# An antibody against a DUF6922 protein, mutation by mutation

The starting design is an antibody Fv that sits across a loop and a helical stretch of a DUF6922 domain-containing protein from Bacteroidota. All structures and binding effects here are model predictions, not experimental findings.

Target: MNTSLALRIEKALGLEEGTLMILQVYHEIREEKRKLSRKIKPDLSKLRPALFWDTSFENIDWVKHKLYVIDRVMQRGNEEEKKLINDFYELQEVSELNSIQ

Starting design: VH: DVQLQESGPSLVKPSQTLSLTCSVTGDSITTSGWSWIRKFPGNRLEYMGYVNSARSTFYNPSLKSRISITRDTSKNQYYLDLNSVTTEDTATYYCANLLDDYWGQGTLVTVSA VL: DIVLTQSPATLSVTPGNSVSLSCRASQSVLRSLHWYQQKSHESPRLLIKYASTLESGIPSRFRGRGRGTRFRLSINSVETEDFGMYFCQQRFDNGPTFGGGTKLEIK

The two are predicted to dock like this:
Amino acid sequence: MNTSLALRIEKALGLEEGTLMILQVYHEIREEKRKLSRKIKPDLSKLRPALFWDTSFENIDWVKHKLYVIDRVMQRGNEEEKKLINDFYELQEVSELNSIQ
Amino acid sequence: DVQLQESGPSLVKPSQTLSLTCSVTGDSITTSGWSWIRKFPGNRLEYMGYVNSARSTFYNPSLKSRISITRDTSKNQYYLDLNSVTTEDTATYYCANLLDDYWGQGTLVTVSA
Amino acid sequence: DIVLTQSPATLSVTPGNSVSLSCRASQSVLRSLHWYQQKSHESPRLLIKYASTLESGIPSRFRGRGRGTRFRLSINSVETEDFGMYFCQQRFDNGPTFGGGTKLEIK
């Protein structure tokens, strides 16, 4: 939706100027955060796919489903898998703080 | 924006096969695992099984000889087949993605002569 | 098979009061215990995941606690929209199970 169209619709509907554009921006931010989250991954070659039997291992969203990953790896992972996931999420938490601040 | 919808017959006769379809929109079924759950009269929930991206399945042991869960990625659908049904299989059937908490609306299937 | 026993089966409450629901597992499920709400003619909705983590969009009056075999769901100051069925679910291993449910109804 372009700005000209949004302003015309807002005027026709009696909405405050910018209402639709603000909603569009929030939607676009949410979509971009989803894309970035899906790119962040640990080294998959060091994790056994069998730990994640109930989903698609290759397509896990490692940021959104952090608790799921931690639950599975800490219950049933070997020591190397546990270390990998601990290191991954400590690094991920620092990165998230920097991007927010 | 992900939606799941169950479809299939609402009435099945004893000894027949109950066949249901879950249609998924808004995401590819190859990216996750997909479950069937049912709710009996009296509000008891039973987890029936799943299929994941690698075609691996899990089936509830109480159903294992009767249940099959399959998928068709070209249609973005997955299926429940429950063989040799009895009146005890009367329930509302849900398709679901438990990891992301997406559920269909549920479909009531009555098993009756 | 991990059996989840919920109590009480029915809980009557006046809106504004607080309640606590119990779920007991037949063996340890560590923190792999989740709570669902299901209102009449609706699908289940996840409230609490991994024993104590509130799902996004769920009001903060819901609180989960527990580990191992004993879990509780608390609802502080029950609202009229909270009436319905509550189920615990374990996903500890490759065989998820549900509890028998607790019906929360208006007193």

Antibody residues carry H: (heavy) or L: (light) and are numbered sequentially along each chain; target residues have no prefix. CDR-H1 and CDR-H2 meet the target loop from Trp53 to Asn59, while CDR-H3 reaches Lys64, His65 and Tyr68. The light chain covers the helical face from Leu67 to Arg76. Each trial mutates the parent sequence, the best design so far.

## Trial 1

The H:Gly33Glu, L:Lys49Val and L:Tyr50Lys variant is compared with the starting design, and its predicted binding is far worse. No reliable pose emerges. H:Gly33 and L:Lys49 only graze the target, but L:Tyr50 lies against Leu67, Tyr68 and Asp71. Lysine may be a poor substitute for that broad ring, though any of the mutations could contribute.

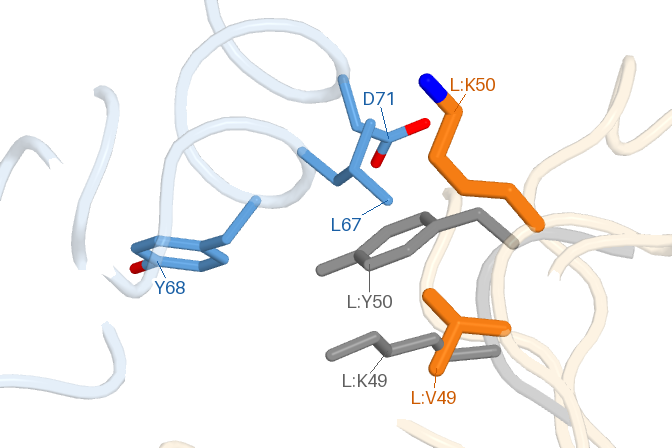
L:Tyr50Lys and L:Lys49Val are overlaid on the earlier pose, with old side chains gray, new ones orange, and target Leu67, Tyr68 and Asp71 blue. In every panel, a dashed line is a polar contact in that particular model; the description keeps to bonds found in a majority of the models.

## Trial 2

Together, H:Asp101Asn and L:Phe92Ser raise predicted affinity. Neither residue at H:101 holds a steady contact. In CDR-L3, serine keeps phenylalanine's contact with Gln75 but loses the backbone hydrogen bond to Arg76. Among other shifts, neighboring L:Asp93 gains a salt bridge to Arg76, so the smaller side chain may let the loop resettle. Both mutations are carried forward.

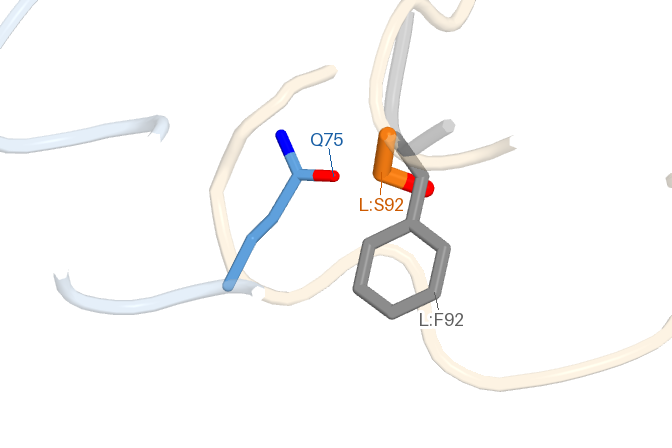
L:Phe92Ser is shown beside Gln75, with the old binder laid onto the new pose.

## Trial 3

As a variant of the parent sequence, H:Thr31Asn is predicted to be a stronger binder. Threonine in CDR-H1 rests against Asn59, whereas asparagine only brushes Thr55, Ser56 and Asn59. The contacts do not explain the gain. The mutation is kept.

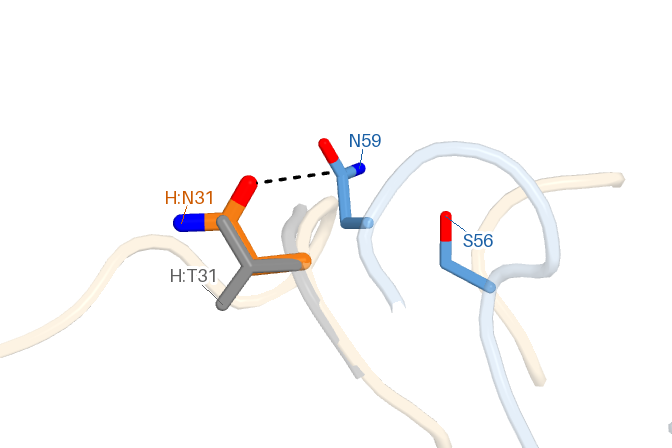
H:Thr31Asn is shown with Ser56 and Asn59.

## Trial 4

Set against the parent sequence, H:Tyr50Pro is predicted to bind worse. This CDR-H2 tyrosine touches Trp53 and Asp54 and hydrogen-bonds to the Trp53 backbone. Proline retains only the Asp54 contact, and H:Ser53 lets go of Ser56. Proline probably lacks the reach to hold this loop, and it cannot donate a hydrogen bond.

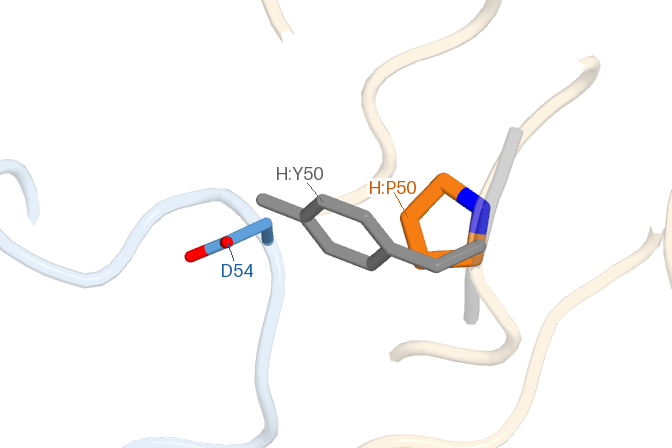
H:Tyr50Pro is shown beside Asp54 in the new pose.

## Trial 5

Combining H:Tyr102Trp, L:Leu30Thr and L:Thr53Phe keeps computed affinity about unchanged. The new aromatic residues behave like their predecessors, with H:102 grazing Lys64 and L:53 lying against Leu67. L:Thr30 keeps Gln75 but loses leucine's contact with Met74. The added bulk finds no new partner, and the parent sequence stays.

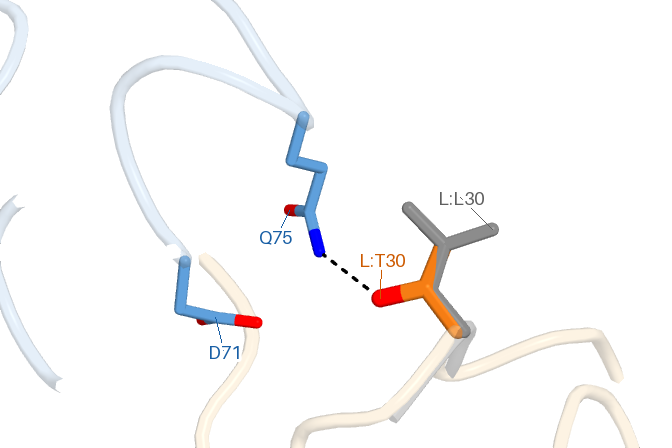
L:Leu30Thr is shown with Asp71 and Gln75 in the new pose.

## Trial 6

With L:Ser32Asn, L:Tyr50Ser and L:Ser92Pro, the antibody is expected to be a far weaker binder, and it cannot be placed confidently. In the parent sequence, L:Ser32 hydrogen-bonds to Asp71, L:Tyr50 covers the helix and L:Ser92 makes only glancing contact. Losing the ring is again a plausible cause, but is not isolated.

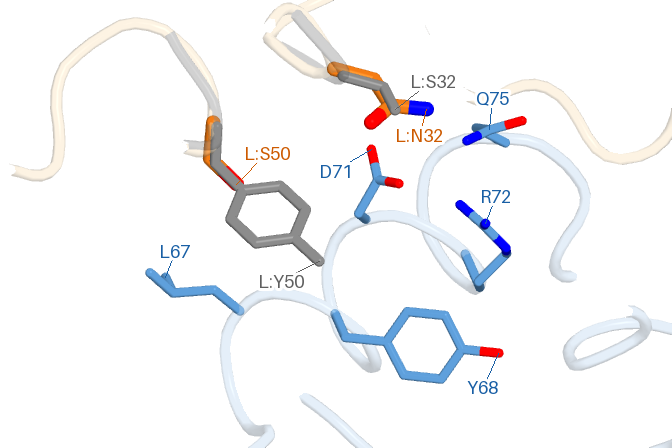
L:Tyr50Ser and L:Ser32Asn are overlaid on the earlier pose near Leu67, Tyr68, Asp71, Arg72 and Gln75.

## Trial 7

The L:Leu30Ser variant is weighed against the parent sequence, and its modelled binding is worse. This CDR-L1 position keeps Gln75 and loses Met74, but so does threonine in trial 5, without a net penalty. The cost may instead involve more distant losses, including the hydrogen bond from H:Tyr50 to Trp53.

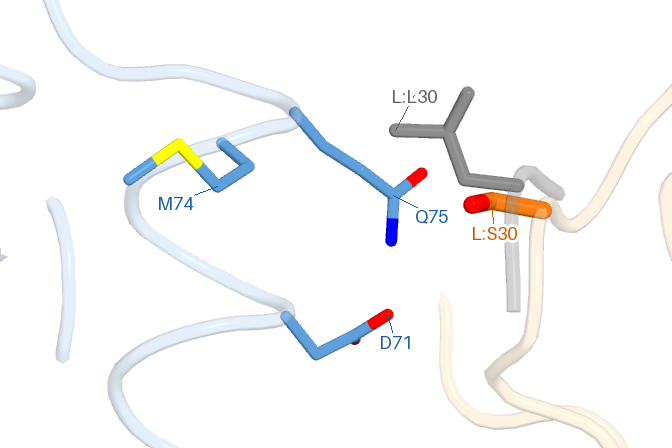
L:Leu30Ser is shown with Asp71, Met74 and Gln75.

## Trial 8

Introducing H:Asn52Leu, H:Arg55Gly and L:Leu30Ser raises predicted affinity. In CDR-H2, leucine still lies against Thr55 but gives up asparagine's hydrogen bond to the Trp53 backbone. H:55 has no steady contact either way, and L:30 again loses Met74. Some heavy-chain contacts with Thr55 and Ser56 disappear, while L:Ser92 gains hydrogen bonds to Gln75 and Arg76, and L:Asn94 to Trp53.

Since L:Leu30Ser alone is unfavorable, the heavy-chain pair probably offsets or alters its effect. All three enter the parent sequence.

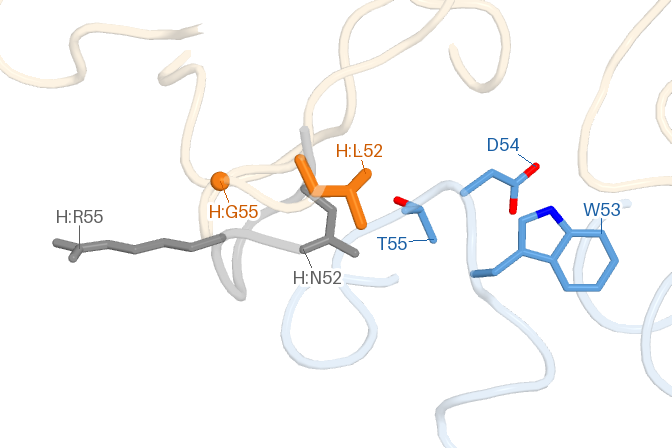
H:Asn52Leu and H:Arg55Gly are shown with Trp53, Asp54 and Thr55.

## Trial 9

The variant with H:Ala54Ser and L:Arg31Val is predicted to be a roughly equally effective binder. H:54 makes no lasting contact in either form. In CDR-L1, arginine skims Asp71 and Gln101, and valine only Asp71, suggesting that the positive charge does little. Neither mutation is kept.

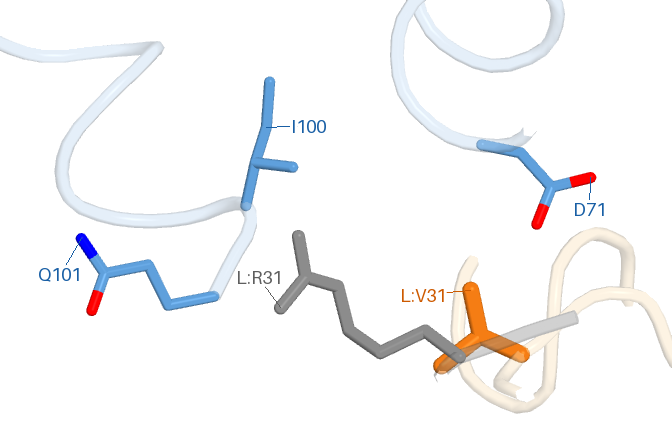
L:Arg31Val is shown with Asp71, Ile100 and Gln101.

## Trial 10

Compared with the parent sequence, the H:Phe58Tyr, L:Arg31Val and L:Gly95Pro variant has about equivalent predicted binding. H:58 and L:95 lack steady contacts before and after, and valine again just grazes Asp71. These positions seem peripheral enough to tolerate the changes, and the parent sequence stands.

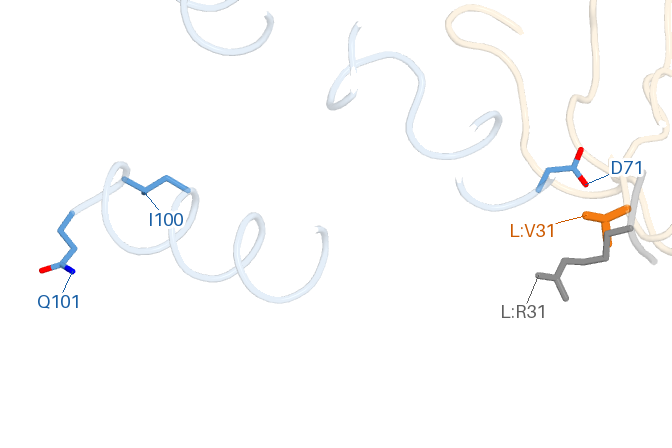
L:Arg31Val appears alongside Asp71, Ile100 and Gln101.

## Trial 11

Together, H:Leu99Asp, H:Asp100Asn and L:Ser52Gly lower predicted affinity sharply, leaving no dependable pose. In the parent CDR-H3, H:Leu99 nestles against His65 and Tyr68, while H:Asp100 forms a salt bridge with Lys64 and a hydrogen bond to His65. L:Ser52 merely skims Gln101. Putting charge into a packing site and removing it from an ion pair could both be costly.

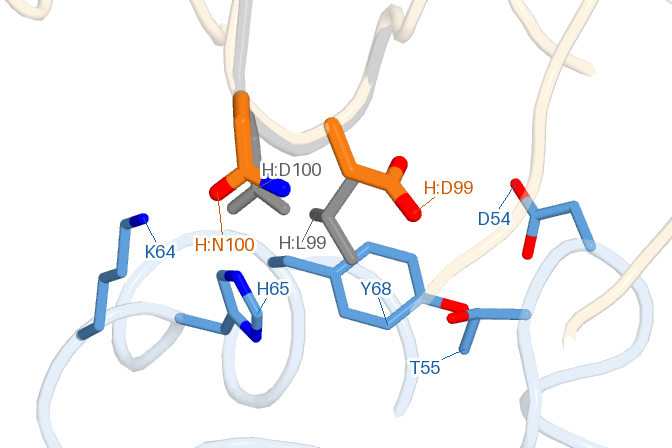
H:Leu99Asp and H:Asp100Asn are overlaid on the earlier pose near Asp54, Thr55, Lys64, His65 and Tyr68.

## Trial 12

Carrying H:Asn31Gly, H:Asp100Asn and L:Asn94His, the antibody is modelled as a far weaker binder. H:Asn100 hydrogen-bonds to Lys64 and His65, but a neutral amide cannot preserve the salt bridge. L:His94 loses asparagine's hydrogen bond and packing with Trp53. Either loss may outweigh the change at H:31, which trades a faint Asn59 contact for a backbone hydrogen bond to Ser56.

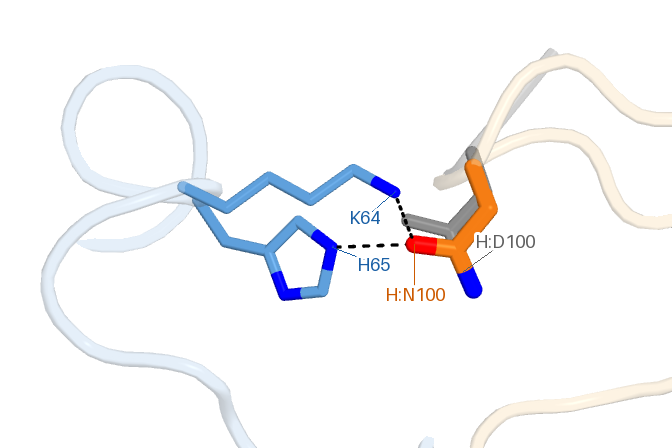
H:Asp100Asn is shown with Lys64 and His65.

## Trial 13

The H:Leu52Tyr and H:Asp100Gly variant is set against the parent sequence, and its computed binding is far worse. Its placement is uncertain, so only the old contacts offer clues. Glycine removes the carboxylate that engages Lys64 and His65, and tyrosine may be too large where leucine meets Thr55.

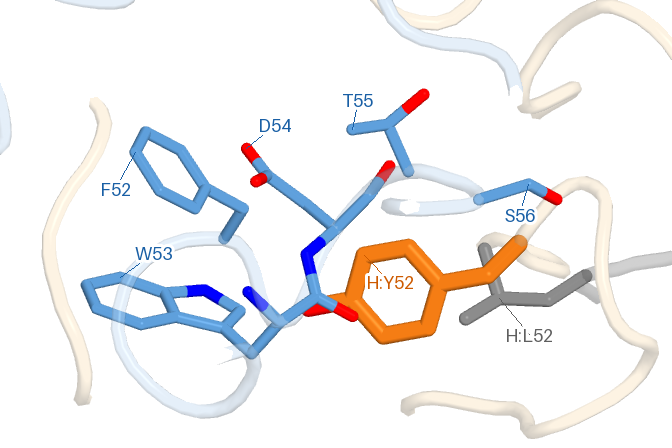
H:Leu52Tyr is overlaid on the earlier pose beside target residues Phe52 through Ser56.

## Trial 14

On its own, L:Arg31Val leaves predicted affinity essentially unchanged. The slight contact with Gln101 goes and that with Asp71 remains. Being near an aspartate does not necessarily give an arginine a useful salt bridge. The parent sequence keeps L:Arg31.

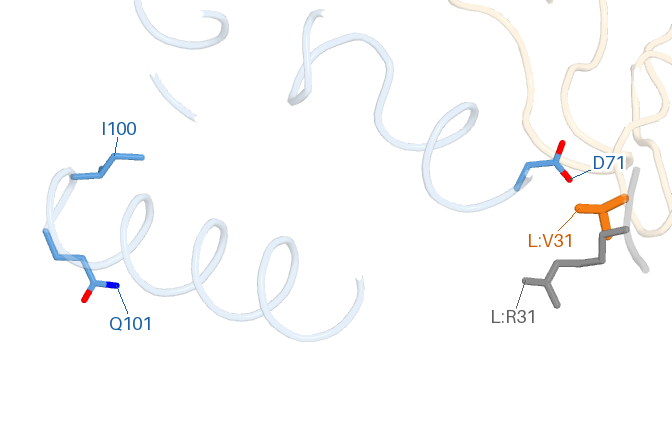
L:Arg31Val is drawn near Asp71, Ile100 and Gln101.

## Trial 15

As a variant of the parent sequence, H:Tyr50Phe with H:Tyr102Val and L:Asn94Asp is a far weaker predicted binder. Phenylalanine still contacts Trp53 and Asp54 but, lacking the hydroxyl, loses the bond to the Trp53 backbone. L:94 disengages from Trp53, H:102 stops grazing Lys64, and H:Ser53 and L:Ser92 lose their hydrogen bonds. Loosening both chains around Trp53 is a plausible explanation.

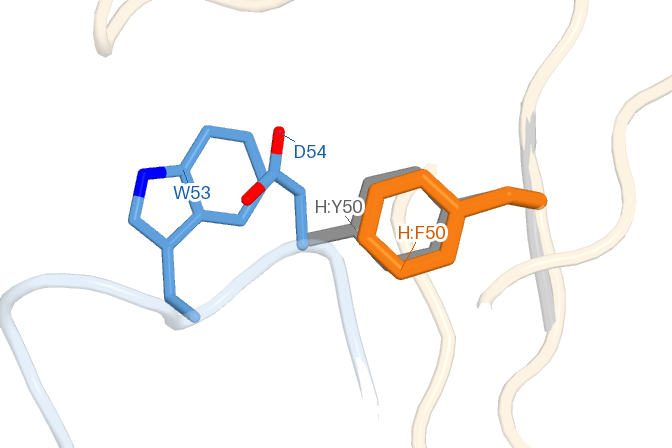
H:Tyr50Phe is shown with Trp53 and Asp54 in the new pose.

## Trial 16

When H:Asn31Gln, H:Leu99Gln and L:Tyr50His are assessed together, predicted binding is far worse, with no trustworthy pose. H:Asn31 hardly meets Asn59, but H:Leu99 and L:Tyr50 both press against Tyr68 and nearby residues. More polar replacements probably suit that patch poorly.

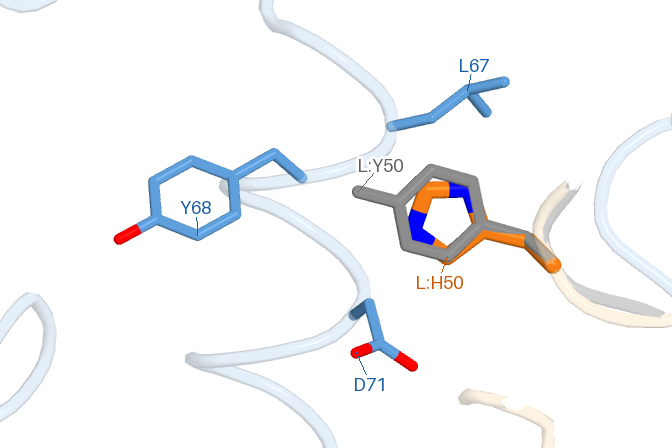
L:Tyr50His is overlaid on the earlier pose near Leu67, Tyr68 and Asp71.

## Trial 17

By itself, H:Phe58Tyr keeps modelled affinity about the same and is not adopted. Neither ring at this CDR-H2 position steadily touches the target. The hydrogen bond from L:Asn94 to Trp53 disappears, suggesting that this bond alone is dispensable.

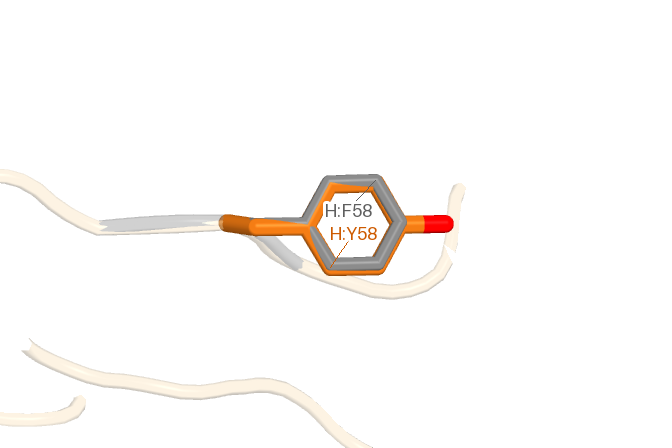
H:Phe58Tyr is shown in the new pose, with no target residue close enough to draw.

## Trial 18

With H:Tyr50Phe, L:Ser92Asp and L:Asp93Ser, the antibody is predicted to be a weaker binder. Phenylalanine again loses the bond to the Trp53 backbone, and L:Asn94 leaves Trp53. L:Asp92 gains a salt bridge to Arg76, but gives up the Gln75 hydrogen bond and approaches Asp71, whose like charge may repel it. L:93 only brushes Trp53 and Arg76 in either form. The parent sequence is retained.

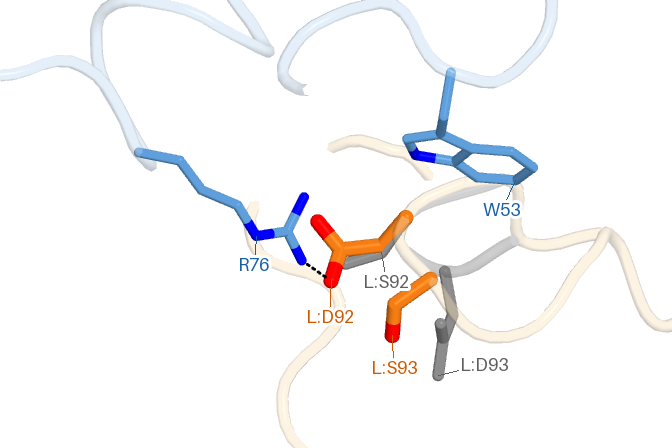
L:Ser92Asp and L:Asp93Ser are shown with Trp53 and Arg76 in the new pose.

## What the target wants from a binder

The best design overall comes from trial 8: VH: DVQLQESGPSLVKPSQTLSLTCSVTGDSITNSGWSWIRKFPGNRLEYMGYVLSAGSTFYNPSLKSRISITRDTSKNQYYLDLNSVTTEDTATYYCANLLDNYWGQGTLVTVSA VL: DIVLTQSPATLSVTPGNSVSLSCRASQSVSRSLHWYQQKSHESPRLLIKYASTLESGIPSRFRGRGRGTRFRLSINSVETEDFGMYFCQQRSDNGPTFGGGTKLEIK

It carries H:Thr31Asn, H:Asn52Leu, H:Arg55Gly, H:Asp101Asn, L:Leu30Ser and L:Phe92Ser. It is predicted to bind far better than the start, with moderate confidence in the modelled interface.

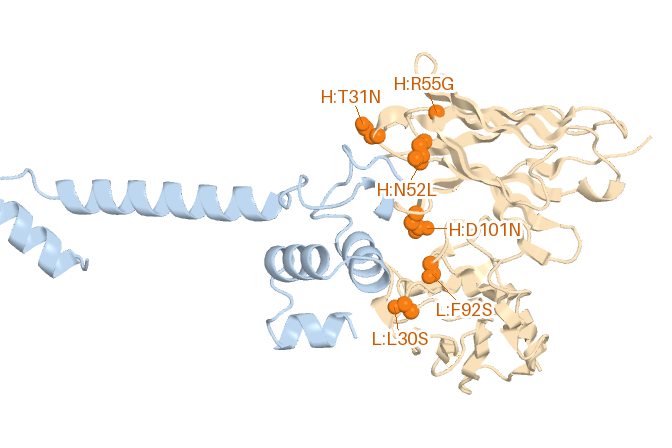
The final complex shows the target in pale blue, the binder in pale orange and the side chains changed from the start as orange spheres.

The predictions favor an aromatic ring at L:50 against Leu67, Tyr68 and Asp71, a hydrophobic side chain at H:99 against His65 and Tyr68, and a carboxylate at H:100 facing Lys64. Every variant altering these positions fares far worse, although none changes one alone. At the target loop, they favor tyrosine at H:50, whose ring and hydroxyl both appear useful around Trp53, alongside leucine at H:52 against Thr55 and serine at H:53 bonding to Ser56.

Small polar residues complete the modelled interface: L:Ser32 at Asp71, L:Ser92 at Gln75 and Arg76, and L:Asn94 at Trp53. Asparagine is preferred to threonine at H:31 for unclear reasons, while L:31 and H:58 tolerate the substitutions tried. The predictions argue against shrinking L:30 to serine in isolation and, more tentatively, against adding negative charge near Asp71, removing the H:Tyr50 hydroxyl, neutralizing H:Asp100 or making the packing around Tyr68 more polar.